The binder covers a stretch of a bacterial tautomerase family protein where two strands, the helices beside them and several loops offer backbone edges, hydrophobic patches and charged side chains. Every effect on binding described here is inferred by computation, not observed.

The target sequence is MCRPKLSEVVHSCLVYALALPVKKRFQRFFPLTADDFIFPSDRSAHYTIVEIYMFEGRSEAAKKRLIRLLFERFAAELNYDVNDLEVNLIETPRANWGIRGRPGDELALSYDVEV

The starting binder, a 68-residue miniprotein, is SFFGDGDGPLEIVIFVEDELEMLESVKSEEDYDQFVRYLLVNRGAERIEDLSPEDQRLVAIARRKAEQ

Here is the predicted structure of the unmutated complex.
């Protein structure tokens, strides 16, 4: 329930760093207990891992810009210690992404309209 | 407040399927311009001709959709 600010900070970082449409937000939040989330002692009880699945093909600069912005905004807007945030970008080929009933590379071709 | 709720550690999983959604939705010159800007930003390119052949194909698809 207390997710609105966290959701907005994460989303705004993606929109800004990757030039994404403002309306598209796909987020799942998994709050865990201390018994279910074991991590080193230099993190606090607010330790948060953000895993972002995306299509491959983004430049290294774009990915690093996203990561830097997340750390900046979590610190500034959510008062996170730098040691309490970890970010993992997981890239997949479009062909490995099933969406709208087909592999993503096949879906992209289906958007072509012939004049 | 996020910190004041007694929330424990957190895992957030995010899906970014943006380029397929953007391409599907192109219907106008403004949509086309936004799609091109998206590609240039995300590929680290300055101009359409600097994009890979596959990305230039996506631009061409977006162009044709915008002209519908």
């Amino acid at each position: 329930m207390c997710r609105p600010k966290l959701s907005e900070v994460v989303h705004s970082c993606l929109v800004y760093a990757l030039a994404l449409p403002v309306k598209k937000r796909f987020q799942r939040f998994f709050p865990l207990t201390a018994d279910d989330f074991i991590f080193p002692s230099d993190r606090s009880a607010h330790y948060t891992i953000v895993e972002i699945y995306m299509f491959e093909g983004r430049s290294e600069a774009a990915k690093k810009r996203l990561i830097r912005l997340l750390f900046e905004r979590f610190a500034a807007e959510l008062n996170y210690d730098v040691n309490d945030l970890e970010v993992n970008l997981i890239e997949t080929p479009r062909a490995n992404w099933g969406i709208r009933g087909r592999p993503g590379d096949e879906l992209a071709l289906s958007y072509d309209v012939e004049v | 407040s996020f910190f004041g709720d007694g929330d424990g550690p957190l895992e957030i999983v995010i899906f970014v399927e943006d380029e397929l959604e953007m391409l599907e939705s192109v219907k106008s010159e403004e949509d086309y311009d936004q799609f091109v800007r998206y590609l240039l930003v995300n590929r680290g390119a300055e101009r359409i001709e600097d994009l890979s052949p596959e990305d230039q194909r996506l631009v061409a698809i977006a162009r044709r959709k915008a002209e519908q």

Each variant is built on the incumbent, the best design so far, and compared with it. Mutated residues are the binder's, and the residues they touch are the target's.

## Positions 64 and 65

Should arginine 64 to glutamate with lysine 65 to alanine bind worse than the starting design? In the binder's third helix, Arg64 rests on target Val115 and Lys65 has no steady partner.

No, predicted binding is about the same, and the start remains the incumbent. Neither new residue holds a contact, so touching Val115 seems dispensable.

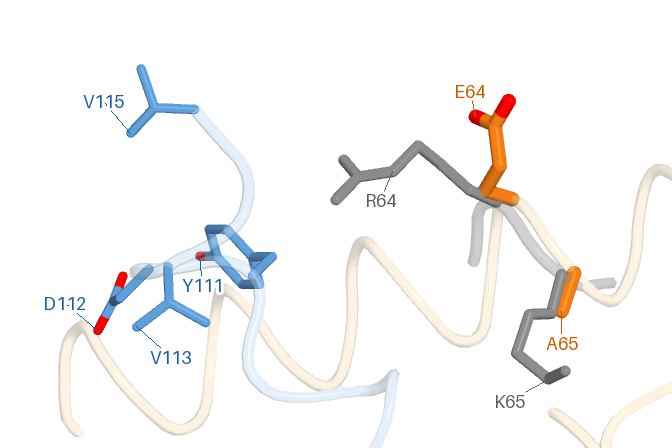
Arginine 64 to glutamate and lysine 65 to alanine near target Val115, with old side chains gray, new ones orange and target residues blue. Only one of the repeated predictions is pictured each time, with dashes for its possible hydrogen bonds; the text follows the consensus of the predictions, so the two can differ.

## Position 24

How does glutamate 24 to glutamine affect affinity? This first-helix residue lies against target Tyr111 and forms a salt bridge with Arg100.

No effect is discernible in the prediction, so the incumbent stays. Gln24 keeps both partners, and its hydrogen bond to Arg100 apparently substitutes for the charge pair.

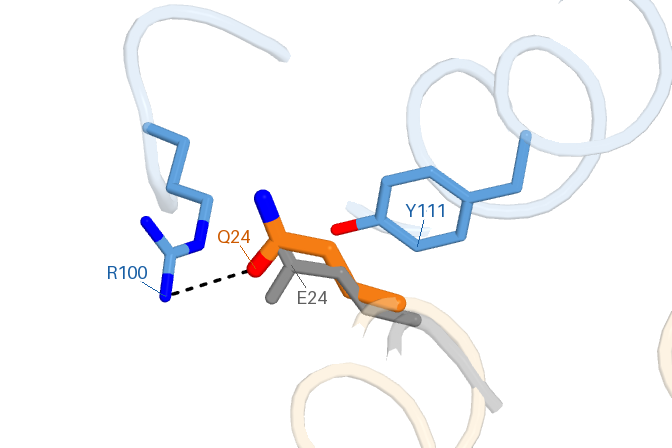
Glutamate 24 to glutamine beside target Arg100 and Tyr111.

## Positions 9, 13, 38 and 42

Is combining proline 9 to phenylalanine, valine 13 to tyrosine, tyrosine 38 to glutamate and asparagine 42 to threonine an upgrade? Pro9 touches target Phe37 and Phe39, Val13 touches Arg28, Phe30 and Tyr53, and both second-helix residues hydrogen-bond to Arg58.

No, it is a large predicted downgrade and is dropped. The complex cannot be modelled with confidence, so no single mutation can be blamed.

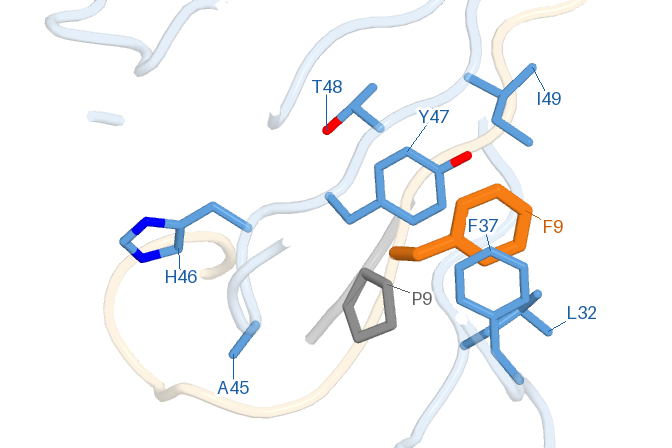
Proline 9 to phenylalanine near target Leu32, Phe37 and Tyr47.

## Position 21

Should glutamate 21 to asparagine weaken binding? Glu21, in the first helix, forms salt bridges with target Lys24 and Arg100.

No, it should bind better, and it becomes the incumbent. Asn21 hydrogen-bonds to Arg100, while binder Val16 gains target Leu18. A short neutral side chain may settle more easily here, though the contacts do not fully explain the gain.

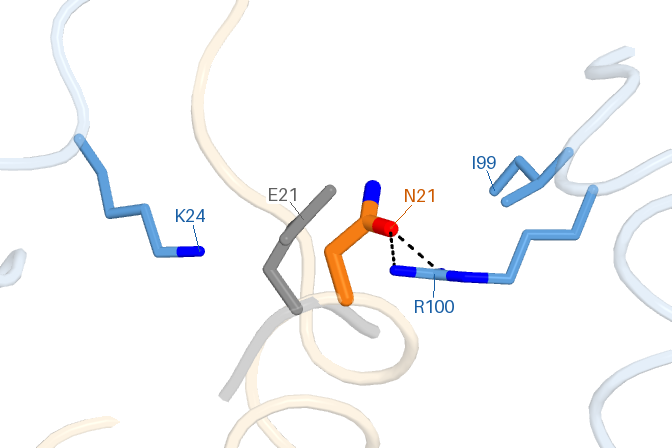
Glutamate 21 to asparagine beside target Lys24 and Arg100.

## Positions 13, 37, 54 and 58

What do valine 13 to phenylalanine, arginine 37 to leucine, glutamate 54 to lysine and leucine 58 to isoleucine do to affinity? Val13 sits on target Arg28, Phe30 and Tyr53, Arg37 grazes Ala19, Glu54 pairs with Arg94, and Leu58 brushes it.

Predicted affinity falls sharply, and the incumbent stays. Phe13 keeps its partners, but Lys54 forfeits the salt bridge and binder residues 19 and 20 leave target Phe55. The charge reversal is a plausible, unisolated cause.

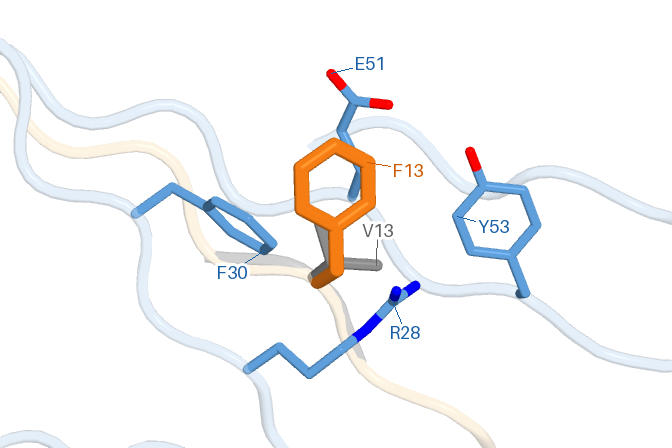
Valine 13 to phenylalanine among target Arg28, Phe30, Glu51 and Tyr53.

## Position 20

Is leucine 20 to isoleucine an upgrade? This first-helix residue nestles among target Phe55, Arg94, Gly104, Leu107, Ala108 and Tyr111.

No, it is a predicted sideways move and is not kept. Ile20 loses Arg94 and Tyr111 but holds the rest, suggesting that either aliphatic shape suffices.

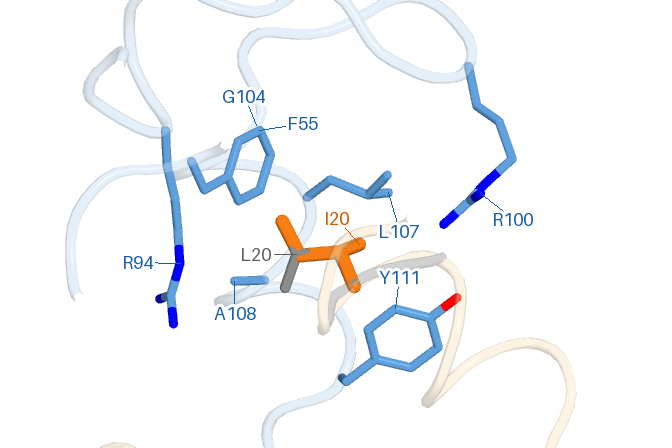
Leucine 20 to isoleucine near target Phe55, Leu107 and Ala108.

## Position 43

Should arginine 43 to glutamate bind worse? Arg43, in the second helix, hydrogen-bonds to the backbone of target Gly57, close to the like-charged Arg94.

Yes, it should bind far worse, so Arg43 stays. Glu43 only skims Gly57 and Ser59. Glutamate cannot donate that hydrogen bond, which probably matters more than relieving the repulsion.

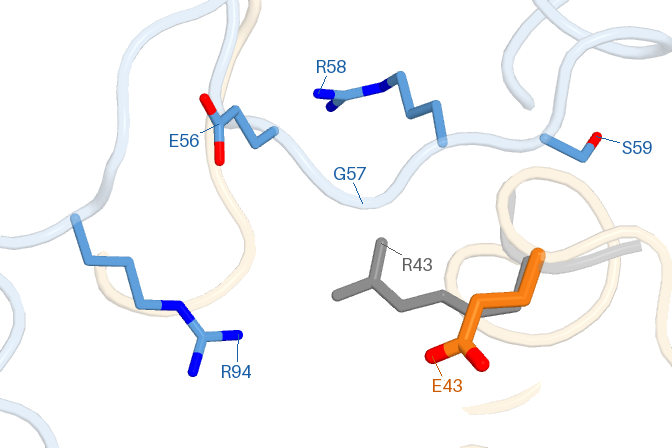
Arginine 43 to glutamate near target Gly57, Ser59 and Arg94.

## Position 1

How does serine 1 to glutamine affect affinity? This terminal residue has no lasting target contact.

Modelled affinity is essentially unchanged, and the incumbent stays. Gln1 finds no partner either.

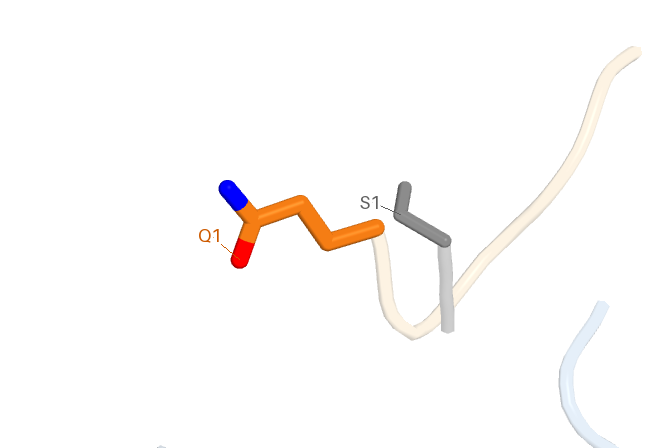
Serine 1 to glutamine, with no target residue close enough to draw.

## Positions 14 and 43

Is isoleucine 14 to arginine with arginine 43 to tyrosine an upgrade? Ile14, on the binder's strand, packs against target Val10, Leu14, Val50 and Ile52, with backbone bonds to Glu51 and Tyr53. Arg43 bonds to Gly57.

No, it is a steep predicted downgrade and is discarded. Arg14 loses both packing and backbone bonds, probably because a charge suits this hydrophobic site poorly. Tyr43 also loses its hydrogen bond, so either mutation may contribute.

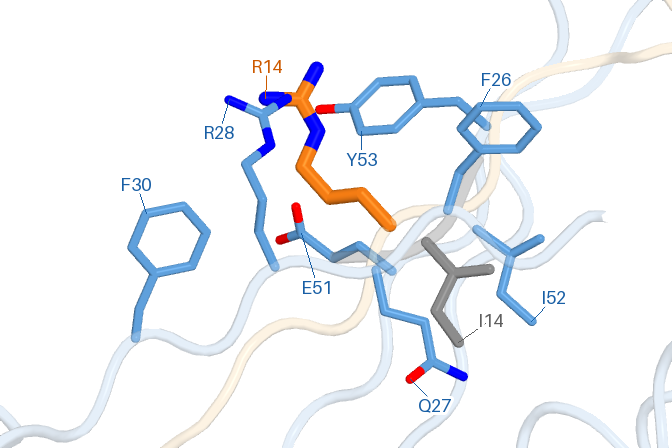
Isoleucine 14 to arginine near target Phe26, Gln27, Glu51 and Tyr53.

## Position 18

Should aspartate 18 to glutamate weaken binding? Asp18, in the loop after the strand, leans on target Phe55.

Yes, predicted binding is far weaker, so the incumbent stays. Glu18 moves to target Leu20 and Pro21, and binder Phe15 and Val16 lose contacts. The extra methylene may be too much for this turn.

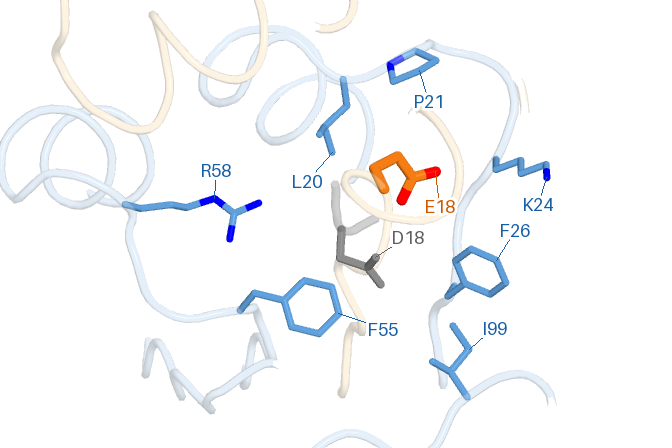
Aspartate 18 to glutamate near target Leu20, Pro21 and Phe55.

## Positions 3, 11, 43 and 58

How does affinity respond to phenylalanine 3 to leucine, glutamate 11 to histidine, arginine 43 to tyrosine and leucine 58 to asparagine? Phe3 touches target His46 and Tyr80, Glu11 lies on Phe30 near the like-charged Glu51, Arg43 bonds to Gly57, and Leu58 grazes Arg94.

Predicted affinity decreases, and the variant is dropped. His11 hydrogen-bonds to Glu51 and Tyr43 to Arg94, but the Gly57 bond disappears again and the strand loses packing, which may outweigh those gains.

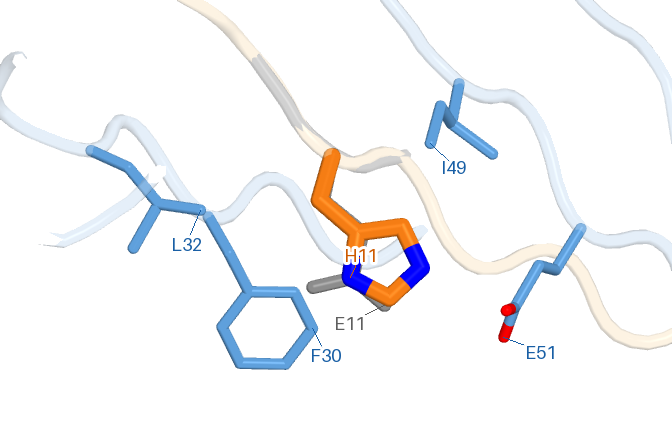
Glutamate 11 to histidine beside target Phe30, Ile49 and Glu51.

## Positions 2, 10, 25 and 68

Do phenylalanine 2 to histidine, leucine 10 to phenylalanine, serine 25 to glutamine and glutamine 68 to aspartate make an upgrade? Phe2 touches target Met1, Leu78 and Tyr80, Leu10 lies along Phe29 to Pro31, Ser25 bonds to Lys24, and Gln68 is free.

No, the prediction is a sideways move, so nothing is kept. His2 lets go, while Phe10 reaches target Arg3 and Leu6 with its backbone bonds intact. Losses and gains may cancel.

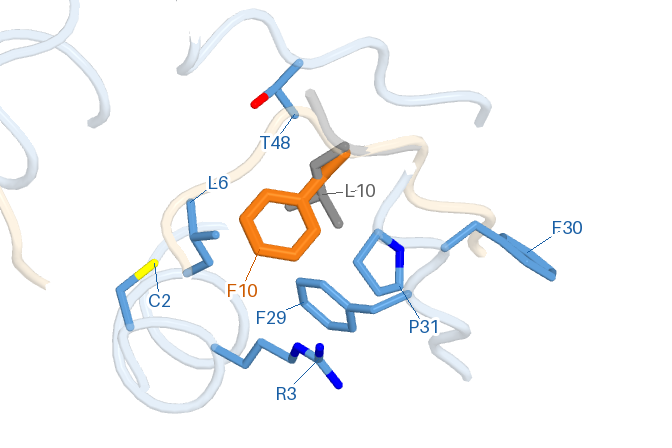
Leucine 10 to phenylalanine near target Arg3, Leu6, Phe29 and Pro31.

## Positions 14 and 17

Should isoleucine 14 to valine with glutamate 17 to tyrosine bind worse? Ile14 fills the hydrophobic site by target Ile52, and the loop residue Glu17 touches Phe26 and pairs with Lys24.

No, the pair should bind better and becomes the incumbent. Val14 packs only against Ile52 but keeps its backbone bonds, and Tyr17 spreads over Pro21, Lys24 and Phe26. The ring may supply the gain, though neither mutation is tested alone.

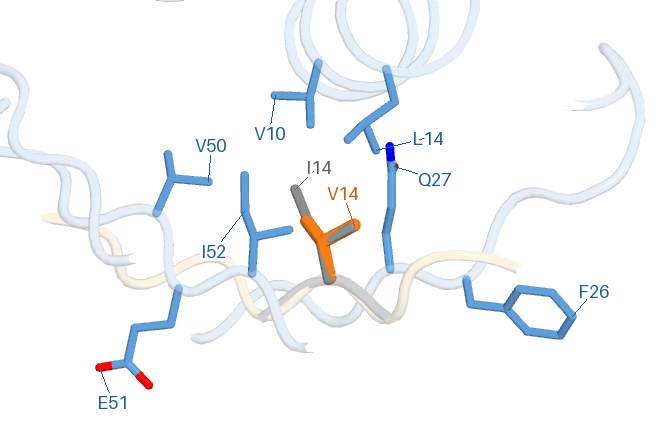
Isoleucine 14 to valine near target Val10, Leu14 and Ile52.

## Position 7

What does aspartate 7 to proline do to affinity? This loop residue has no steady partner.

Computed affinity decreases, and the incumbent stays. Pro7 makes no steady contact either, while binder Phe3 leaves target His46 and Tyr80. Proline may redirect the loop in this sequence.

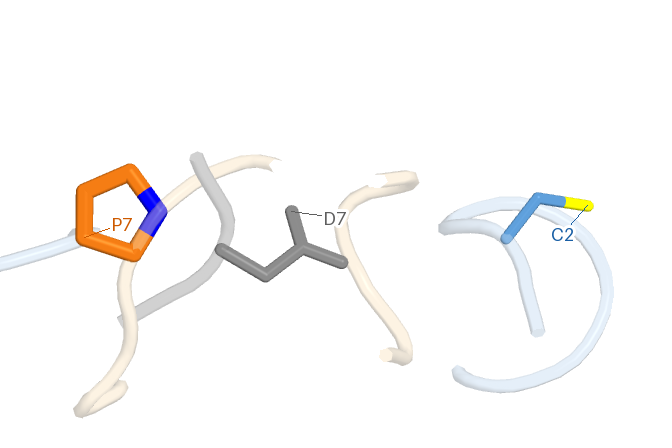
Aspartate 7 to proline near target Cys2.

## Positions 10, 11, 15 and 18

Is combining leucine 10 to alanine, glutamate 11 to arginine, phenylalanine 15 to tryptophan and aspartate 18 to asparagine an upgrade? Leu10 touches target Phe29, Pro31 and Thr48, Glu11 lies near Glu51, Phe15 rests on Tyr53, and Asp18 on Phe55.

Yes, it is a predicted upgrade, and all four carry forward. Ala10 keeps only backbone bonds, Arg11 turns repulsion into a salt bridge with Glu51, Trp15 adds Arg28 and Trp97, and Asn18 holds Phe55. The charge match and larger ring are plausible contributors.

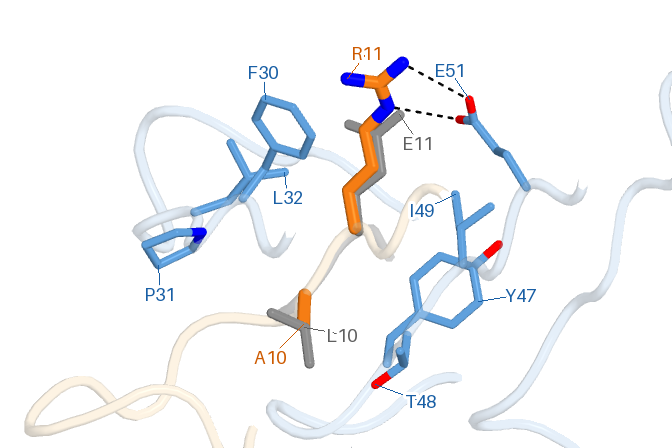
Leucine 10 to alanine and glutamate 11 to arginine near target Phe30, Ile49 and Glu51.

## Positions 9, 20, 34 and 64

Should proline 9 to serine, leucine 20 to phenylalanine, glutamine 34 to arginine and arginine 64 to tyrosine weaken binding? Pro9 touches target Phe37, Phe39 and Tyr47, Leu20 occupies its pocket by Phe55, Gln34 touches Pro21, and Arg64 bonds to the Asp112 backbone.

Yes, predicted binding is worse, so the incumbent stays. Ser9 gains hydrogen bonds, but Phe20 loses Gly104 and Ala108, Arg34 disengages and Tyr64 shifts to Val113. A ring may fit the pocket poorly, though the cause is not isolated.

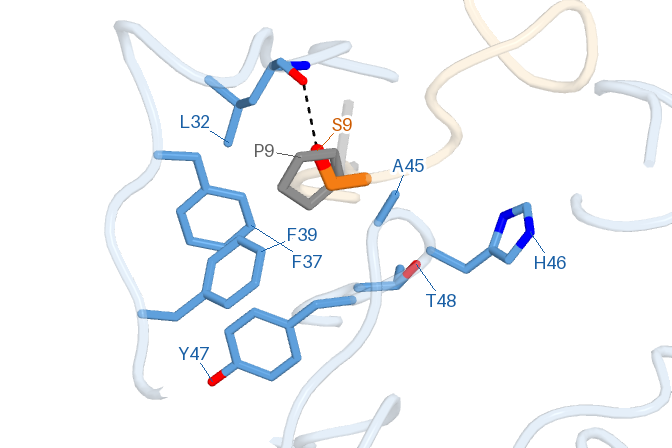
Proline 9 to serine near target Leu32, Phe37 and Tyr47.

## Positions 2, 7, 25 and 47

How do phenylalanine 2 to tryptophan, aspartate 7 to proline, serine 25 to aspartate and arginine 47 to serine affect affinity? Phe2 touches target Leu78, Asp7 grazes Ala45, and the others have no steady partners.

Predicted affinity increases, making this the incumbent. Trp2 packs against Leu6 and Tyr80, Asp25 pairs with Lys24, Pro7 brushes Leu32 and Thr33, and Ser47 stays free. Proline alone was unfavorable earlier, so its companions or the changed background probably compensate.

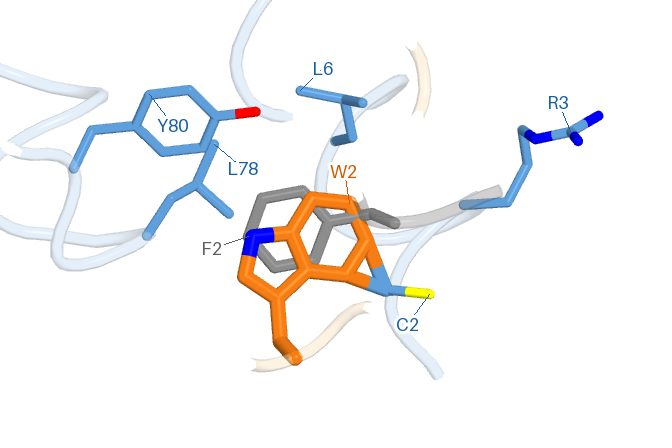
Phenylalanine 2 to tryptophan near target Leu6, Leu78 and Tyr80, with the old binder laid onto the new pose.

## Positions 3, 12, 17 and 20

Do phenylalanine 3 to leucine, isoleucine 12 to glutamate, tyrosine 17 to asparagine and leucine 20 to arginine make an upgrade? Phe3 touches target His46 and Tyr80, Ile12 sits among Leu6, Phe29, Thr48 and Val50, Tyr17 covers Pro21, Lys24 and Phe26, and Leu20 fills its pocket.

No, it is a large predicted downgrade and is dropped. All four lose packing, and Arg20 approaches the like-charged Arg94. Placing charges in two hydrophobic sites is a likely cost.

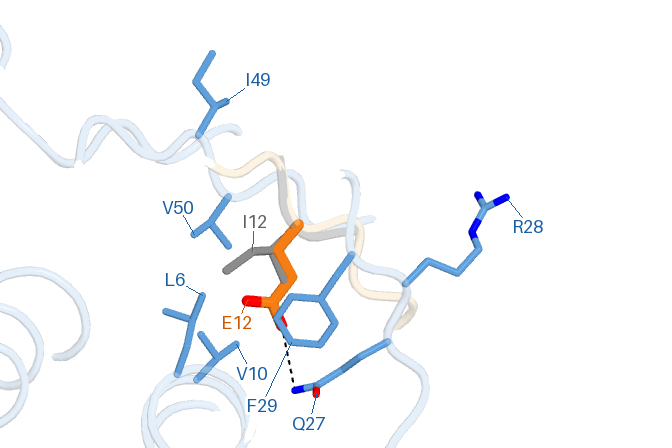
Isoleucine 12 to glutamate near target Leu6, Gln27, Phe29 and Val50.

## Positions 17, 19, 37 and 58

Should tyrosine 17 to glutamate, glutamate 19 to aspartate, arginine 37 to lysine and leucine 58 to phenylalanine bind worse? Tyr17 covers target Pro21, Lys24 and Phe26, Glu19 touches Phe55 and pairs with Arg94, and Arg37 and Leu58 graze Ala19 and Arg94 respectively.

No, predicted binding is about the same, and the incumbent stays. Glu17 regains the Lys24 salt bridge and Asp19 keeps Arg94, suggesting that tyrosine is not essential at 17.

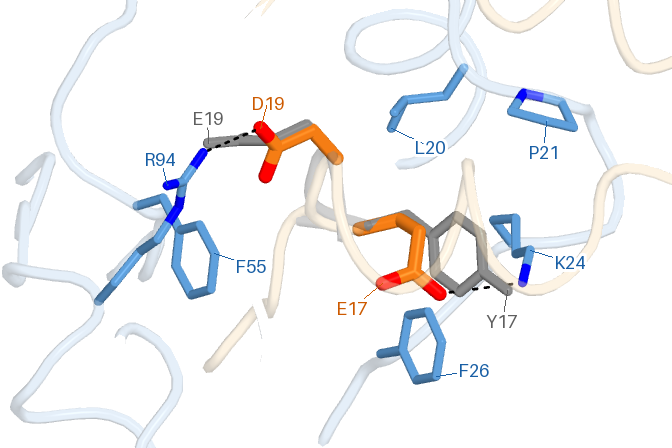
Tyrosine 17 to glutamate and glutamate 19 to aspartate near target Lys24, Phe26 and Arg94.

## The overall best design

The variant that introduces Trp2, Pro7, Asp25 and Ser47 is the overall best, with a confidently modelled interface and far better predicted binding than the start. Its sequence is SWFGDGPGPARIVVWVYNELNMLEDVKSEEDYDQFVRYLLVNRGAESIEDLSPEDQRLVAIARRKAEQ

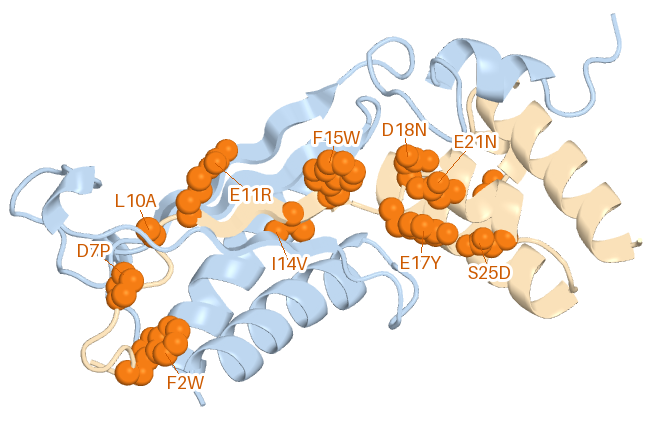
The final complex, with the target pale blue, the binder pale orange and side chains that differ from the start as orange spheres.

## What the target wants

The predictions favor a binder strand, residues 11 to 16, whose backbone pairs with both target strands. They favor aliphatic side chains at binder positions 12, 14 and 20, aromatics at 2, 3 and 15, and a positive charge at 11 facing target Glu51.

Around that core, they favor a short aspartate or asparagine at binder position 18, asparagine at 21 and arginine at 43 for the target's Gly57 backbone. Acids at 19 and 54 pair with target Arg94, one at 25 pairs with Lys24, and binder Tyr38 and Asn42 hold target Arg58.

The clearest things to avoid are glutamate at binder positions 18 or 43. Charges at 12, 14 or 20, lysine at 54 and aromatics at 13 also look unfavorable, although they appear only alongside other mutations.